The target is an HTH lysR-type domain-containing protein from Alphaproteobacteria.

Target sequence: MARENVNDLLAFLAVARERSFTRAAAKVGVSQSALSHTIRQLEAKLGIRLLTRTTRAVSPTEAGQRLLDSIGPHFDEIETLSWPPRAGRRNSVRWL

Starting nanobody, numbered sequentially along the chain: EVQLVESGGGLVQAGGSLRLSCVASGIGPLSEILAWYRQPPGNERDWVATIILDLAFYADSVKGRFTVSRDNAKNTLYLQMNSLEPEDTATYYCWDLILDIWGQGTLVTVSS

Co-folded model of the target and the binder:
Amino acid sequence: MARENVNDLLAFLAVARERSFTRAAAKVGVSQSALSHTIRQLEAKLGIRLLTRTTRAVSPTEAGQRLLDSIGPHFDEIETLSWPPRAGRRNSVRWL
Amino acid sequence: EVQLVESGGGLVQAGGSLRLSCVASGIGPLSEILAWYRQPPGNERDWVATIILDLAFYADSVKGRFTVSRDNAKNTLYLQMNSLEPEDTATYYCWDLILDIWGQGTLVTVSS
């Protein structure tokens, strides 16, 4: 449950940083449609738009930029500090 | 182990105000991403407001009347509800997105 929401946030971070669904999908190893669906589900859960829905470009909205700035460093720091070797699952977690 | 507990609901006349609180019991602080939802009688849960750290977002139906805030020292999420209307009658739930936990809800009834 909590891992699923963290993975949703990581999907958002990838797209926001790459500014491209194609590049982000390639980086996280999922299809573009899966990545787009994941982010739409996150936006629905939060009740806000995180990415611009224009026909030409993908970029964060104001809310998306604040989320990116607020949680991006925390997730990088958490990955560095918070991955103790419990049950041997450390290497199987991919950044999606 | 961690539970969210909402309080502050009650019966209020239209035009009145209420403040709801959501406190995390147990170990650990409320996360960075919190929301209020409400479930009107006989209906599905509707999104009300979201707070990401100090940035707040609102459903159109409550914008300008409701204010979400957090007090990290008290580990508490608040919803200030002003100019209440009968359509605001619902059970109000807080939600912590990172932990993916919901409170048990607090009932708000707005009489006309």
């Amino acid at each position: 449950m909590a891992r699923e929401n963290v993975n949703d946030l990581l999907a958002f971070l990838a797209v926001a940083r790459e500014r491209s669904f194609t590049r982000a999908a390639a980086k996280v190893g999922v299809s573009q449609s899966a990545l787009s669906h994941t982010i739409r589900q996150l936006e629905a859960k939060l009740g806000i738009r995180l990415l611009t829905r224009t026909t030409r470009a993908v970029s964060p909205t104001e809310a998306g930029q604040r989320l990116l700035d607020s949680i991006g460093p925390h997730f990088d720091e958490i990955e560095t500090l918070s991955w103790p070797p419990r049950a041997g699952r450390r290497n199987s977690v991919r950044w999606l | 182990e961690v539970q969210l507990v909402e309080s502050g609901g009650g019966l209020v006349q239209a035009g009145g105000s209420l403040r709801l609180s959501c406190v995390a019991s147990g170990i650990g602080p409320l996360s960075e991403i919190l929301a209020w939802y409400r479930q009107p009688p006989g209906n599905e849960r509707d999104w009300v407001a979201t707070i990401i750290l100090d940035l707040a977002f609102y459903a159109d139906s409550v914008k300008g009347r409701f204010t979400v805030s957090r007090d990290n020292a008290k580990n508490t999420l608040y919803l200030q509800m002003n100019s209440l209307e009968p359509e605001d009658t619902a059970t109000y739930y807080c939600w912590d997105l990172i932990l993916d936990i919901w409170g048990q809800g607090t009932l708000v009834t707005v009489s006309s």

All structures and binding effects described here are computed, and none has been measured.

The first trial, L97F/L99Q in the binder's CDR3, scores above the starting design and becomes the reference, the best design so far and the one on which further mutations are made. Binder L97 lies against target N5, L9 and L46, with a backbone hydrogen bond to N5. F97 keeps all of this and also reaches target L42 and K45, suggesting that the ring fills this leucine-rich patch more completely. Position 99 only grazes target A2 with either side chain. Elsewhere, binder D100 gains a hydrogen bond to the backbone of target M1, while binder D54 loses its salt bridge to target R66. F97 is the likelier source of the gain, although the two mutations are not separated.

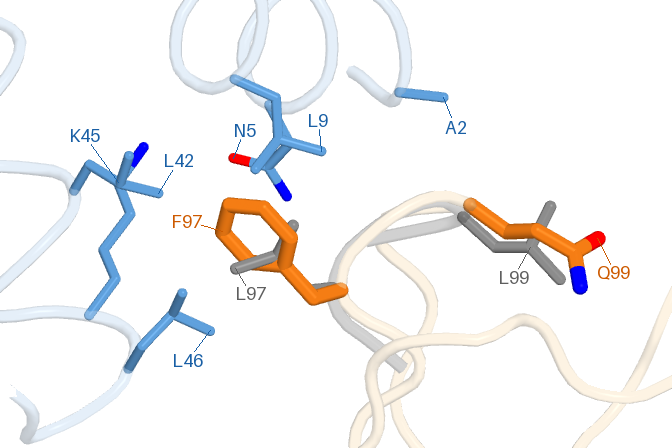
L97F/L99Q beside target A2, N5, L9, L42, K45 and L46, with old side chains in gray, new ones in orange and target residues in blue. Throughout, dashed lines are the polar contacts of just the one model drawn; the text follows the consensus of the predictions, so the two can differ.

The next trial, F97H, scores far below the reference. No reliable binding pose is predicted, so there are no new contacts to compare. Histidine keeps a flat ring but is smaller and more polar, and it probably fits poorly among target L9, L42 and L46, which offer its nitrogens no side-chain partner.

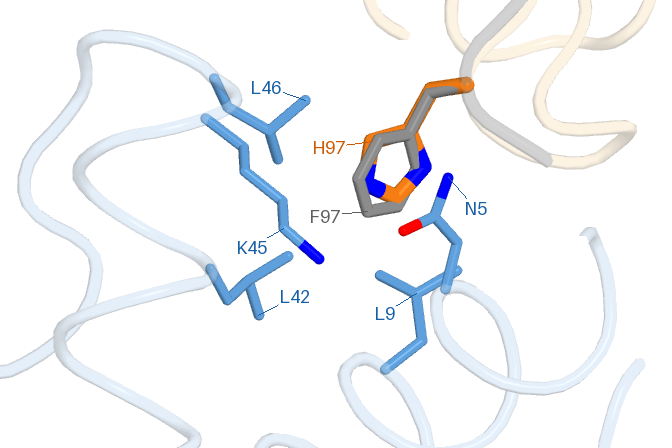
F97H, overlaid on the earlier design's pose, near target N5, L9, L42, K45 and L46.

I33Y, in CDR1, also scores far below the reference, and the model cannot place the binder with confidence. Binder I33 rests on target L9 in the reference. Tyrosine is longer and ends in a hydroxyl, which a space suited to a compact hydrocarbon side chain may not accommodate.

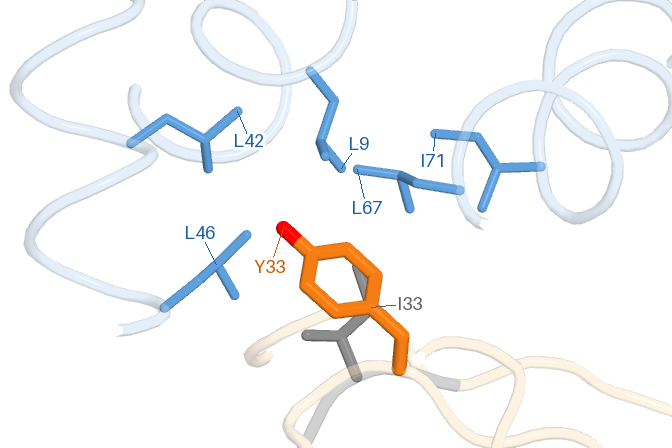
I33Y with target L9, L42, L46, L67 and I71.

With F97I, the design scores far below the reference and has no dependable pose. Hydrophobicity alone is evidently insufficient here, since leucine and phenylalanine both support a complex. Isoleucine branches nearer the backbone than either, and may fail to reach into the patch or may disturb the backbone hydrogen bond to target N5.

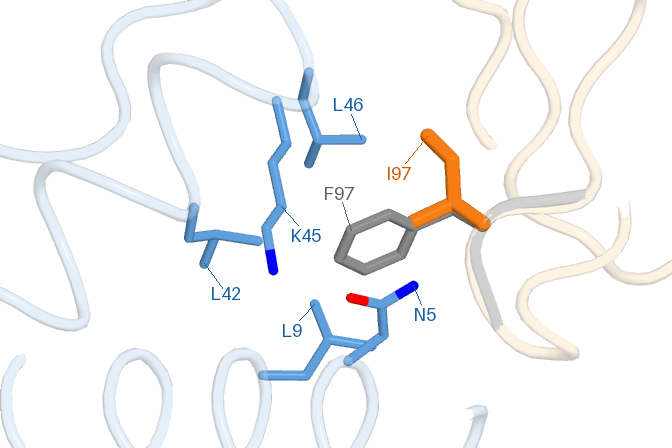
F97I, superimposed on the earlier design's pose, among target N5, L9, L42, K45 and L46.

F57V/Q99R scores about level with the reference, which is retained. In CDR2, binder F57 touches target I48 and A63, whereas the shorter valine touches only I48. R99, like the glutamine it replaces, merely brushes target A2. Binder I33 adds contacts with target L46 and L67, and binder T50 with L46, perhaps offsetting the loss. Both mutated positions appear tolerant.

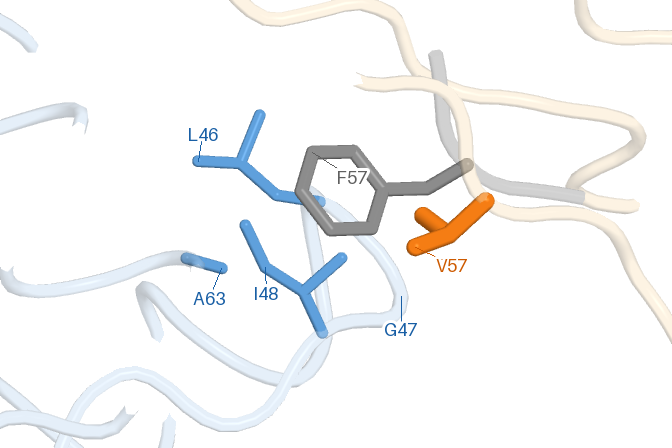
F57V next to target L46, G47, I48 and A63.

The CDR2 pair L53I/F57Y scores above the reference and replaces it. Binder L53 contacts target S70, and I53 extends this to target R66, whose long side chain offers a surface for packing. Y57 covers target I48 and A63 just as phenylalanine does. Binder I33 and T50 gain the same contacts as in the preceding trial, so those alone are unlikely to explain the rise. The added contact at position 53 may help, but neither mutation is tested by itself.

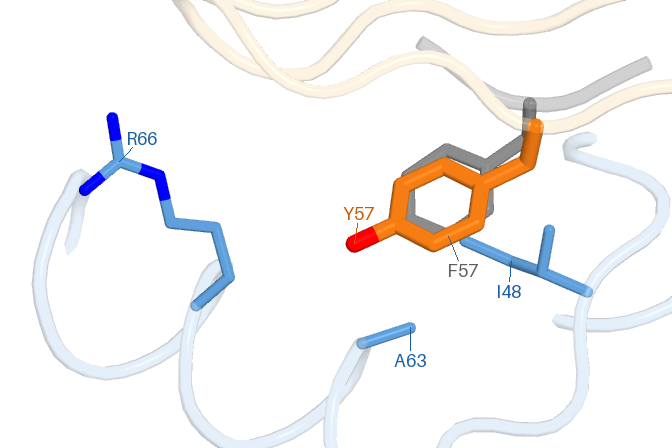
F57Y with target I48, A63 and R66.

F97W/I98V scores far below this new reference, yielding no credible complex. Tryptophan may be too large for the site that binder F97 occupies between target L9, L42 and L46. Binder I98 only skims target A2, V6 and L9, so valine has little direct contact to lose, though an effect on the loop cannot be excluded.

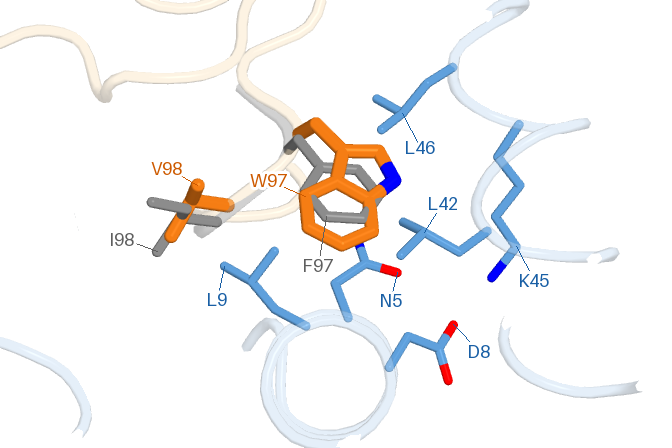
F97W/I98V alongside target N5, D8, L9, L42, K45 and L46.

Combining Y57V/F97I likewise gives a design that scores far below the reference and lacks a reliable pose. The pair removes the ring on target I48 and A63 as well as the ring in the leucine patch. Valine at position 57 is tolerated in an earlier trial and F97I alone is not, which points to position 97 as the main cause.

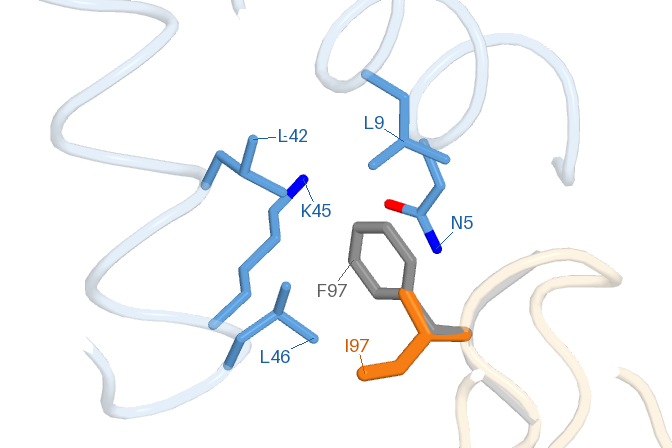
F97I, placed on the earlier design's pose, with target N5, L9, L42, K45 and L46.

E32P/D100Q scores far below the reference, and its placement on the target is uncertain. Binder E32 lightly touches target S70, I71 and H74, and proline could distort CDR1 just before I33. Binder D100 lies against target M1, A2 and N5 and hydrogen bonds to the M1 backbone. Glutamine lengthens that side chain and removes a negative charge that may suit the target's amino terminus. Either change could be responsible.

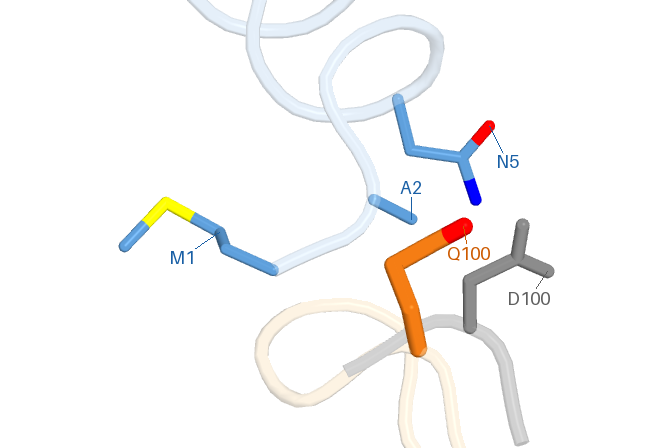
D100Q beside target M1, A2 and N5.

The trial of I52F/Y57I scores far below the reference, although a pose is still predicted. Binder I52 sits on target L67, but F52 leaves it for target L46 and I48. I57 keeps target I48 and gives up A63, which binder L55 now touches. Since a small side chain at position 57 is tolerated earlier, the displacement from L67 is the more plausible cost, and the new hydrophobic contacts do not make up for it.

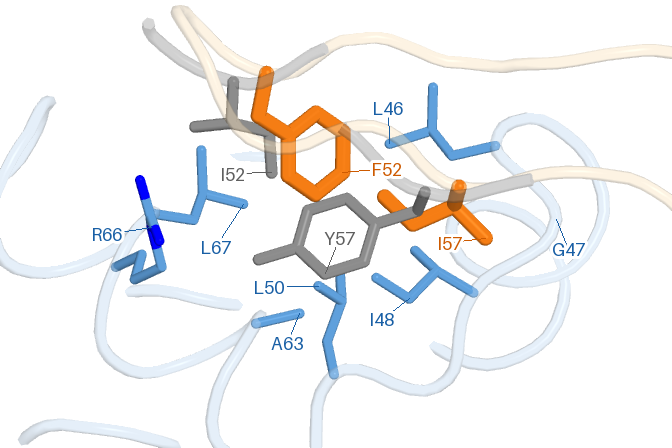
I52F/Y57I amid target L46, G47, I48, L50, A63, R66 and L67.

I52W/D54K scores far below the reference too. W52 keeps target L67 and adds A63, but binder I33 loses target L67, T50 loses its packing on L46, and I53 loses S70, as though the large ring pushes its neighbours away. Binder D54, which again forms a salt bridge with target R66 in this reference, becomes a lysine with no stable contact. Both crowding and a positive charge near the arginine could contribute.

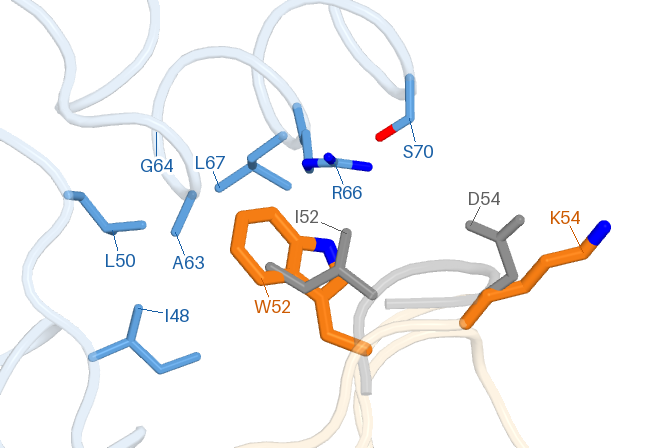
I52W/D54K near target I48, L50, A63, G64, R66, L67 and S70.

For Y57H/D100I, the design scores far below the reference and no convincing pose emerges. Histidine puts a more polar ring over target I48 and A63, while the isoleucine side chain cannot replace the aspartate's hydrogen bond to target M1. This second poor result without binder D100 suggests that it matters, although it is never changed alone.

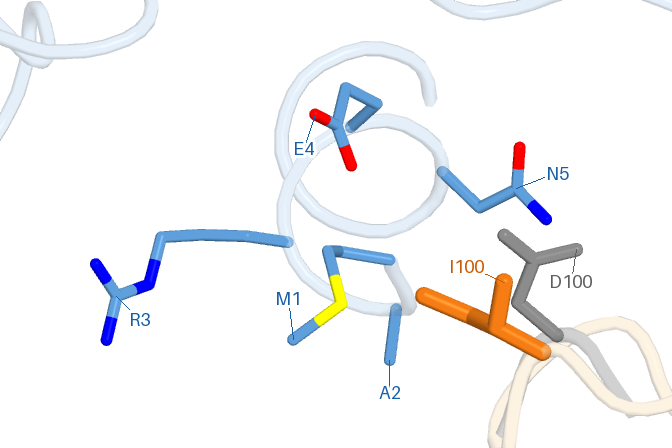
D100I, overlaid on the earlier design's pose, by target M1, A2, R3, E4 and N5.

I52R/I98V scores far below the reference, again without a trustworthy pose. Arginine replaces the hydrophobic partner of target L67 with a long, charged side chain close to target R66, which is probably unfavorable. I98V alters only marginal contacts, but both designs containing it fare badly, so it cannot be assumed harmless.

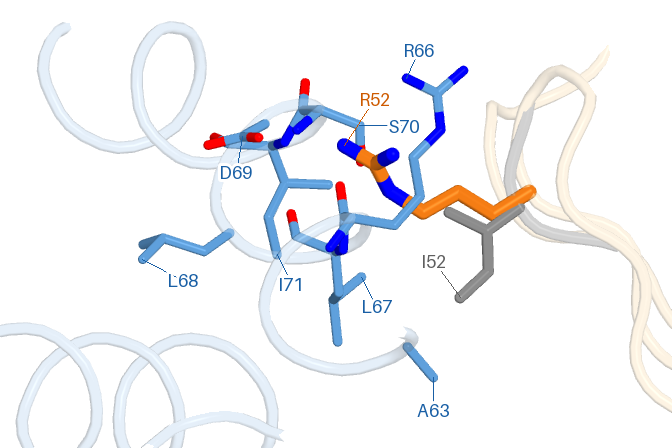
I52R, set on the earlier design's pose, with target A63, R66, L67, L68, D69, S70 and I71.

The single mutation T50F scores far below the reference and leaves the binder without a well-defined position. Binder T50, in CDR2, both packs against target L46 and hydrogen bonds to its backbone. Phenylalanine has no hydroxyl for such a bond and probably needs more room than this close approach allows.

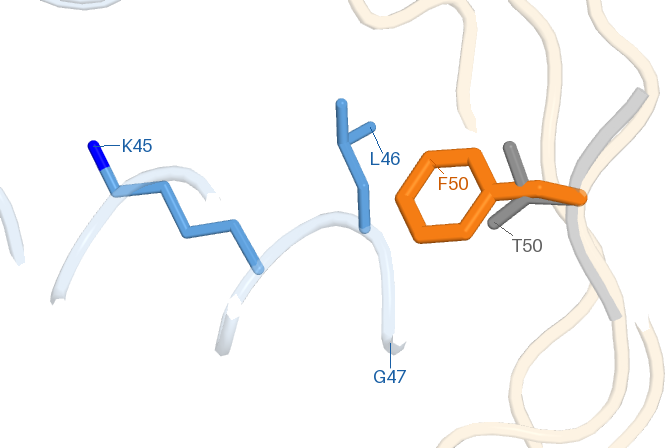
T50F, superimposed on the earlier design's pose, against target K45, L46 and G47.

Y57N scores roughly the same as the reference, which stays in place. Asparagine loses the tyrosine's contact with target A63, keeps I48 and adds a hydrogen bond to the backbone of target G47. Binder T50 and I52 also reach target I48, and binder L55 reaches target E62, while binder F97 loses target K45. These exchanges seem to balance, and they show that position 57 does not require a ring.

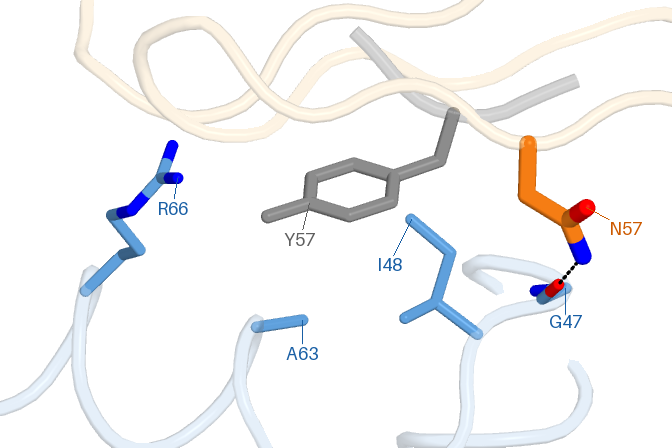
Y57N with target G47, I48, A63 and R66.

I98P scores above the reference and is adopted. Where binder I98 only skims target A2, V6 and L9, proline packs against target L9 and the target's W95. Binder E32 also gains a hydrogen bond to target S70. As the sole mutation, proline accounts for the improvement, perhaps through its closer packing and by holding CDR3 in a suitable shape next to F97.

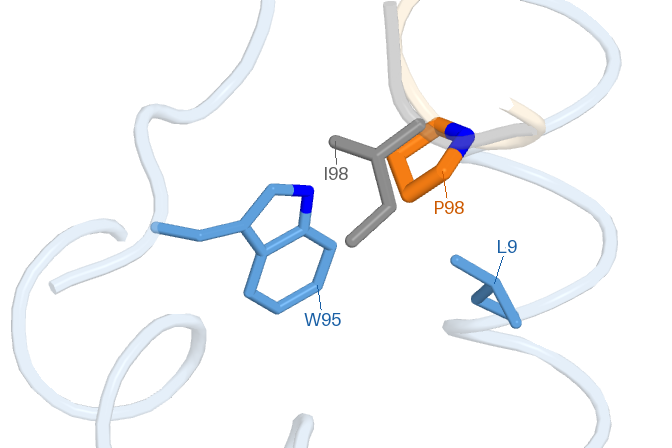
I98P beside target L9 and W95.

This last design is the best overall. It carries L53I/F57Y/L97F/I98P/L99Q, scores far above the starting nanobody and has a confidently predicted interface.

Final sequence: EVQLVESGGGLVQAGGSLRLSCVASGIGPLSEILAWYRQPPGNERDWVATIIIDLAYYADSVKGRFTVSRDNAKNTLYLQMNSLEPEDTATYYCWDFPQDIWGQGTLVTVSS

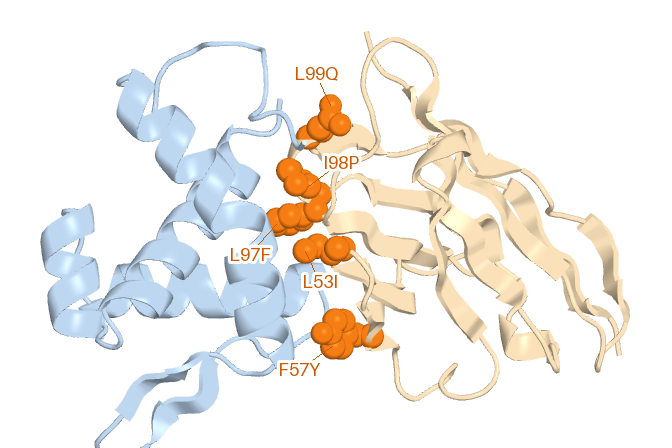
The final complex, with the target in pale blue, the binder in pale orange and the side chains that differ from the start as orange spheres.

The predictions favor a binder that covers the target's hydrophobic L9, L42, L46 and L67 with closely fitted side chains. In the binder, this means phenylalanine at 97, proline at 98 and compact isoleucines at 33 and 52. Around them, binder Y37, W47 and T50 hydrogen bond to the backbone of target K45 and L46, and position 50 appears to need a small side chain able to keep that bond. Aspartates are favored at binder 54, opposite target R66, and at 100, beside the target's amino terminus, although the evidence for both comes from paired mutations. Binder I53 packs on target R66 and S70, while binder S31 and E32 add hydrogen bonds to target W95 and S70. Binder 57 accepts aromatic or smaller side chains that stay on target I48, and 99 appears permissive. The predictions disfavor histidine or isoleucine at 97, tyrosine at 33 and phenylalanine at 50, and, less directly, tryptophan at 97, bulky or positively charged residues at 52 and lysine at 54.